Engineering an antibody Fv against a Pantoea glucan phosphorylase

The target was a glycogen/starch/alpha-glucan phosphorylase from Pantoea, possibly a single domain of it. Its binding site lay mostly on helices, with a few loop residues alongside.

Target sequence: MKYDNDNEIRALVGAVVSDLIKAGEPVHFHDITDALFRLSEETRDSRLKSLCQEAIAFFTRKMH

Starting Fv: VH: QVQLVQSGAEVKKPGASVKVSCKASGYTFTSFPTHWVRQAPGQGLEWMGYIDPKRGYIKYNEKFKGKATMTSDTSASTAYMELSSLRSDDTAVYYCARADYSSLLSFAYWGQGTTVTVSS VL: DIVMTQSPSTLSASVGDRVTITCKASQSVLELVAWYQQKPGKAPKLLISDADRLQSGVPSRFSGSGSGTEFTLTISSLQPDDFATYFCQQVANFPFTFGQGTKLEIK

The site offered acidic side chains (Glu25, Asp31, Asp34, Glu41, Glu54), nonpolar ones (Phe29, Phe37, Ala57, Met63), several histidines, and Arg38 and Arg61. Antibody residues are marked HC for the heavy chain or LC for the light chain, and unmarked residues belong to the target. Numbering is sequential along each chain.

All structures, and all effects on binding, were computed rather than measured. Each variant was compared with the parent sequence, meaning the best design up to that point.

1. The first variant combined HC Y57H with LC N93I. HC Tyr57, in CDR-H2, rested against Arg38, while LC Asn93, in CDR-L3, only grazed Phe37 and Gln53. Computed binding was essentially unchanged, and the parent sequence was kept. HC His57 stayed against Arg38 and hydrogen-bonded to it and to Asp34, while LC Ile93 remained peripheral. The new bonds may have done little more than repay the cost of removing water from polar groups.

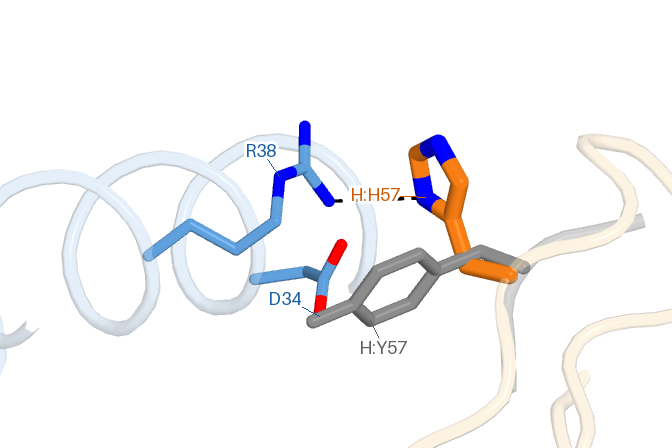
HC Y57H beside Asp34 and Arg38, with the old side chain in gray, the new one in orange and target residues in blue. Dashes in these pictures mark polar contacts in a single prediction; the description keeps to bonds found in a majority of the models.

2. Next came HC P33Y, HC S102D, HC L104I and LC L30R. HC Pro33 lay against His30, HC Ser102 had no steady partner, HC Leu104 in CDR-H3 nestled among Phe29, Phe59, Thr60 and Met63, and LC Leu30 covered Gln53, Glu54 and Ala57. The variant scored far below the parent sequence and was dropped. It could not be placed reliably on the target, so its contacts were unknown. Reshaping the side chain at the nonpolar patch was one possible cause among the four.

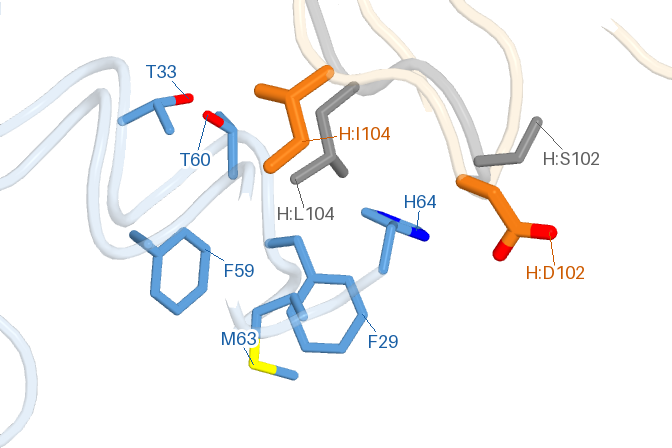
HC L104I and HC S102D, overlaid on the parent pose near Phe29, Thr60, Met63 and His64.

3. HC Y50F, HC R55K, HC L104D and LC R53H were made together. HC Tyr50 hydrogen-bonded to Asp34, HC Arg55 formed a salt bridge with Asp31, HC Leu104 occupied the Phe29 patch, and LC Arg53 leaned on His64. Predicted binding fell sharply, and the edits were discarded. No dependable model of the complex emerged. A carboxylate among nonpolar side chains would probably be costly, although losing the hydroxyl that reached Asp34 could also have mattered.

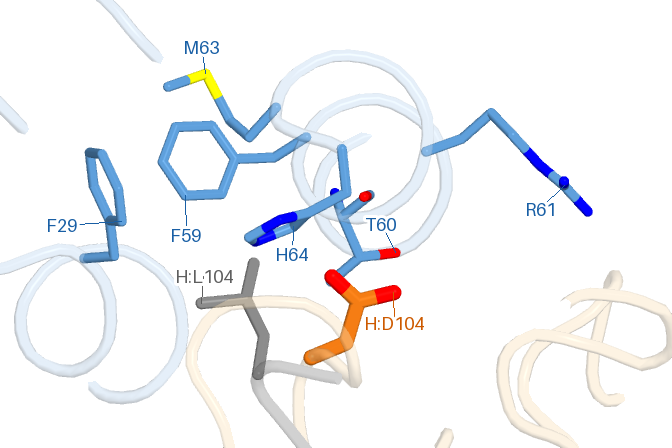
HC L104D, overlaid on the parent pose near Phe29, Phe59, Thr60 and Met63.

4. This variant paired HC T34I with HC K54R. HC Thr34 made no steady target contact, whereas HC Lys54, in CDR-H2, formed a salt bridge with Asp31 and hydrogen bonds to His28 and the Pro26 backbone. The variant was predicted to bind more tightly and became the parent sequence. HC Arg54 kept those interactions, added a salt bridge to Glu25 and lay against His28. Its broad guanidinium group, able to serve several partners, was the likely source of the gain, though an indirect effect of HC Ile34, still outside the interface, was possible.

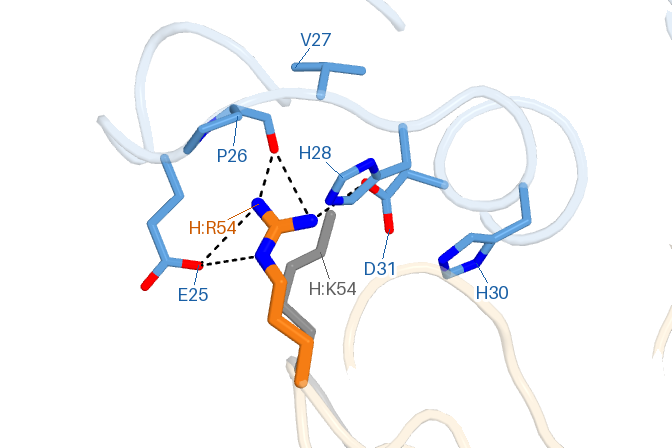
HC K54R with Glu25, Pro26, His28 and Asp31.

5. Two light-chain edits followed, LC D52E and LC F96M. LC Asp52, in CDR-L2, formed a salt bridge with Arg61, and LC Phe96, in CDR-L3, met Phe37. Computed binding went down steeply, so neither was retained. Neither new side chain held a steady contact, and the backbone hydrogen bond between LC Asp50 and Arg61 also disappeared. Preserving charge and nonpolar character was apparently not enough when length and shape changed.

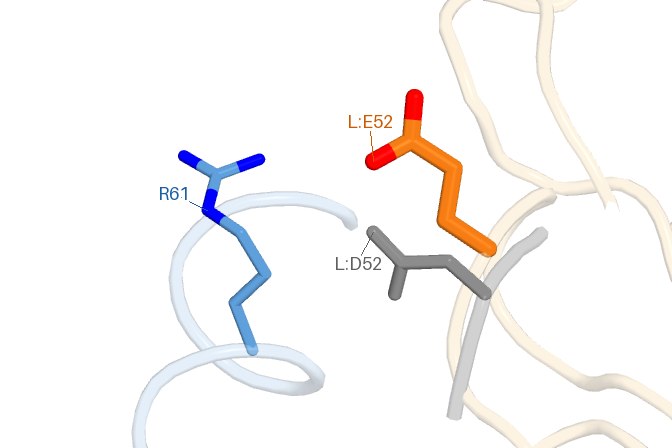
LC D52E shown with Arg61.

6. HC R55P was tested with LC F96L. HC Arg55 lay along Asp31 and paired with its charge, while LC Phe96 contacted Phe37. The variant was predicted to bind far more weakly and was set aside. Its position on the target was uncertain. Proline cannot form the salt bridge and might have distorted CDR-H2, while leucine offers Phe37 no aromatic ring.

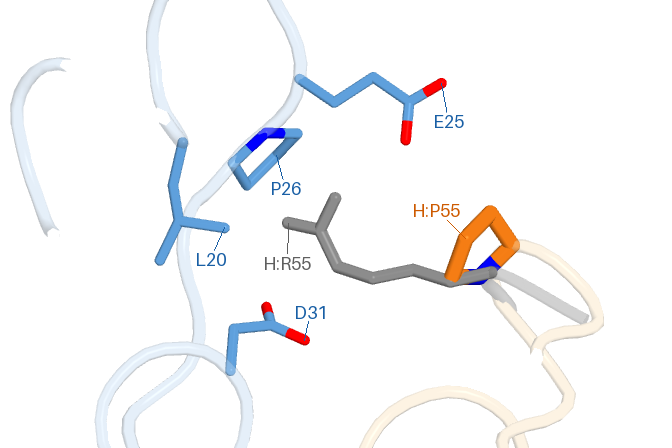
HC R55P with Leu20, Glu25, Pro26 and Asp31.

7. The next pair was HC T30Q and HC L105Y. HC Thr30 brushed His28, and HC Leu105, in CDR-H3, sat against Phe37 and Thr60. This variant scored far below the parent sequence, which stayed in place. With no trustworthy bound structure, the cause could only be inferred: tyrosine may have been too large or too polar for the space beside Phe37.

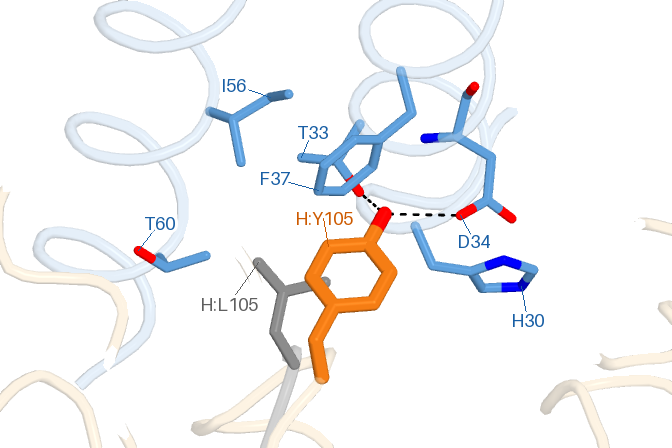
HC L105Y with Thr33, Asp34, Phe37, Ile56 and Thr60.

8. LC L32W was combined with LC F96H. LC Leu32, in CDR-L1, rested on Ala57, and LC Phe96 on Phe37. Predicted binding was much worse, and both edits were rejected. The modelling did not settle on a binding arrangement. Tryptophan may have crowded the helix at Ala57, but this was also the third large loss involving LC Phe96, which suggested a role for that ring without isolating it.

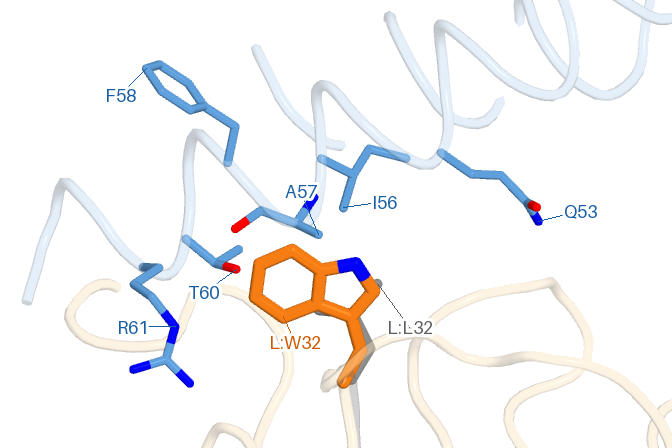
LC L32W, overlaid on the parent pose near Ile56, Ala57, Thr60 and Arg61.

9. HC Y50K and LC A92I came next. HC Tyr50, in CDR-H2, touched and hydrogen-bonded to Asp34, and LC Ala92 had a backbone hydrogen bond with Gln53. Computed binding went up, and both edits entered the parent sequence. HC Lys50 formed a salt bridge with Asp34, and LC Ile92 lay against Gln53. In addition, HC Asp52 gained a hydrogen bond to His30, and HC Arg55 a salt bridge to Glu25. Another positive charge plausibly suited this acidic surface, though either edit could have contributed.

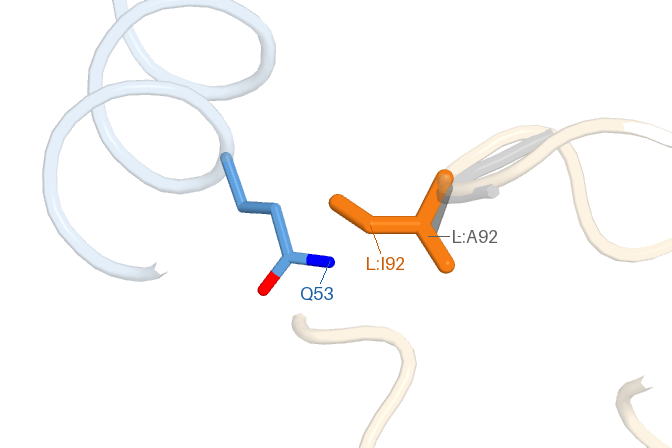
LC A92I shown with Gln53.

10. This variant carried HC F32Y, LC L30I, LC E31D and LC F94R. HC Phe32 skimmed His30, LC Leu30 covered Gln53, Glu54 and Ala57, LC Glu31 scarcely reached Ala57 and Arg61, and LC Phe94 contacted Phe37. It was predicted to bind better, and all four edits were carried forward. LC Arg94 stayed against Phe37 while forming salt bridges with Asp34 and Glu41, and LC Asp31 paired with Arg61. HC Tyr32 and LC Ile30 kept their predecessors' contacts. The new charge pairs were the likeliest explanation, but their shares could not be separated.

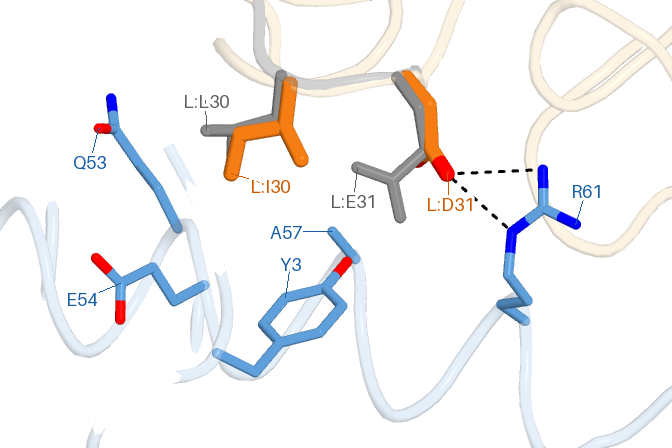
LC L30I and LC E31D with Gln53, Glu54, Ala57 and Arg61.

11. HC S31T, HC P33T, HC L105I and LC I30R were then introduced. HC Ser31 lightly touched His28 and His30, HC Pro33 met His30, HC Leu105 met Phe37, and LC Ile30 spanned Gln53, Glu54 and Ala57. The variant scored below the parent sequence and was not kept. LC Arg30 gained a salt bridge to Glu54 but left Gln53, and the other new residues kept or added contacts. HC Arg54 and HC Arg55 lost some packing, but the contacts did not clearly explain the decline.

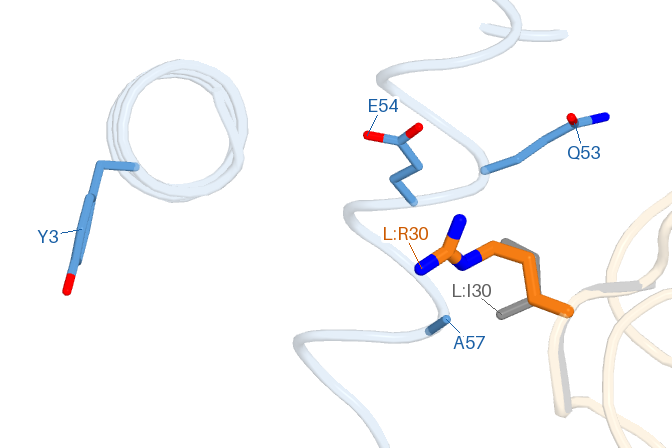
LC I30R with Tyr3, Gln53, Glu54 and Ala57.

12. The reversion HC K50Y was paired with LC I30E. HC Lys50 formed a salt bridge with Asp34, and LC Ile30 lay across Gln53, Glu54 and Ala57. The variant was predicted to bind more weakly, leaving the parent sequence unchanged. HC Tyr50 again touched and hydrogen-bonded to Asp34, while LC Glu30 stayed on Ala57 but brought its negative charge close to Glu54. Lost attraction and new repulsion may both have counted.

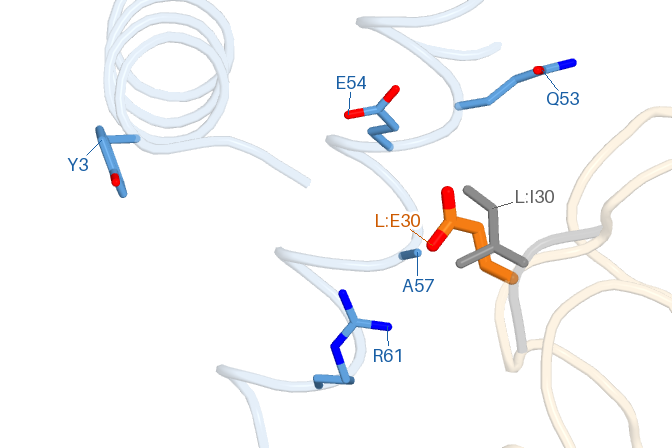
LC I30E with Gln53, Glu54, Ala57 and Arg61.

13. HC D52V was made with LC I92S. HC Asp52 sat near the like charges of Asp31 and Asp34, and LC Ile92 rested on Gln53. Computed binding held about level, and the edits were not adopted. HC Val52 and LC Ser92 made only glancing contacts, while HC Leu105 regained Thr60. Relief of repulsion may have offset the lost packing on Gln53, or neither position mattered much.

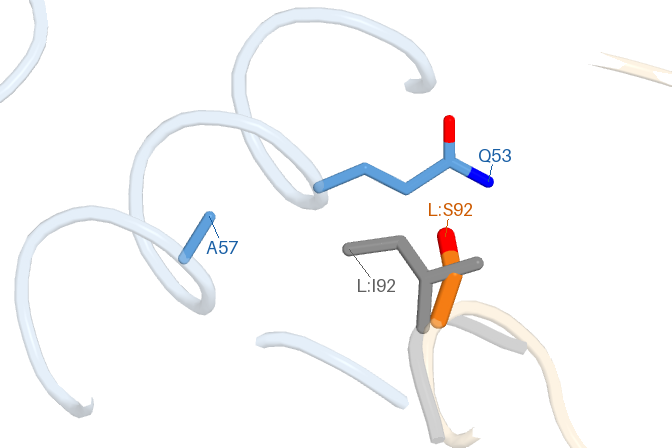
LC I92S with Gln53 and Ala57.

14. Two serines were replaced in HC S31Y and HC S102L. HC Ser31 grazed His28 and His30, and HC Ser102 had a backbone hydrogen bond with His64. The variant scored about the same as the parent sequence, which was retained. HC Tyr31 lay against His28 and made a backbone hydrogen bond with His30, without evident benefit. HC Leu102 kept the bond to His64, presumably because it did not depend on the serine side chain.

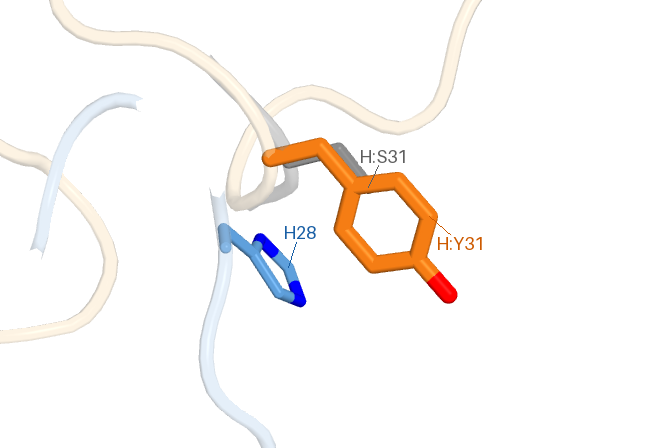
HC S31Y shown with His28.

15. Another variant combined HC T30N, HC S31L, HC L105F and LC I92K. HC Thr30 brushed His28, HC Ser31 brushed His28 and His30, HC Leu105 contacted Phe37, and LC Ile92 contacted Gln53. It was predicted to bind far worse and was discarded. Its contacts could not be assigned with confidence. As in variant 7, an aromatic ring at HC position 105 may have been too bulky, although the other edits could not be excluded.

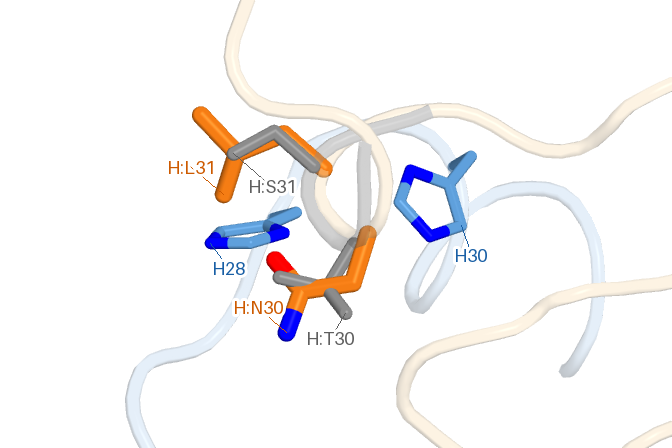
HC S31L and HC T30N with His28 and His30.

The best design overall was variant 10, which was predicted to bind far better than the starting Fv. It carried HC F32Y, T34I, Y50K and K54R, together with LC L30I, E31D, A92I and F94R.

Final Fv: VH: QVQLVQSGAEVKKPGASVKVSCKASGYTFTSYPIHWVRQAPGQGLEWMGKIDPRRGYIKYNEKFKGKATMTSDTSASTAYMELSSLRSDDTAVYYCARADYSSLLSFAYWGQGTTVTVSS VL: DIVMTQSPSTLSASVGDRVTITCKASQSVIDLVAWYQQKPGKAPKLLISDADRLQSGVPSRFSGSGSGTEFTLTISSLQPDDFATYFCQQVINRPFTFGQGTKLEIK

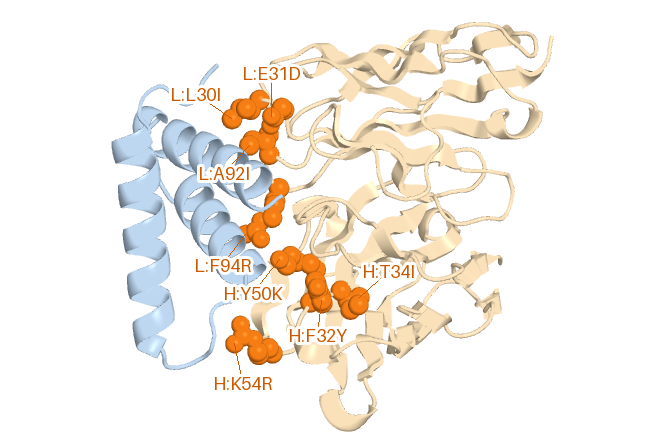
The whole final complex, with the target in pale blue, the binder in pale orange and side chains that differ from the start as orange spheres.

The predictions favored a binder that met the target's acidic residues with long, positive side chains: HC Arg54 at Glu25 and Asp31, HC Arg55 at Asp31, HC Lys50 at Asp34, HC Lys59 at Glu41, and LC Arg94 between Asp34 and Glu41. LC Asp31 supplied the opposite charge for Arg61. The nonpolar surfaces appeared to need a close fit, provided by HC Tyr101 and HC Leu104 at Phe29, HC Leu105 and LC Phe96 at Phe37, and the aliphatic LC Ile30 and LC Leu32 around Ala57.

The predictions disfavored variants that replaced HC Pro33, HC Arg55, HC Leu104 or LC Phe96, put aromatic rings at HC 105 or LC 32, or placed either charge at LC 30. Because edits always came in groups, these warnings were inferences from combinations. Extra contacts at HC 31 and HC 57 brought no clear computed gain, whereas every improved variant added salt bridges while keeping the nonpolar contacts largely intact.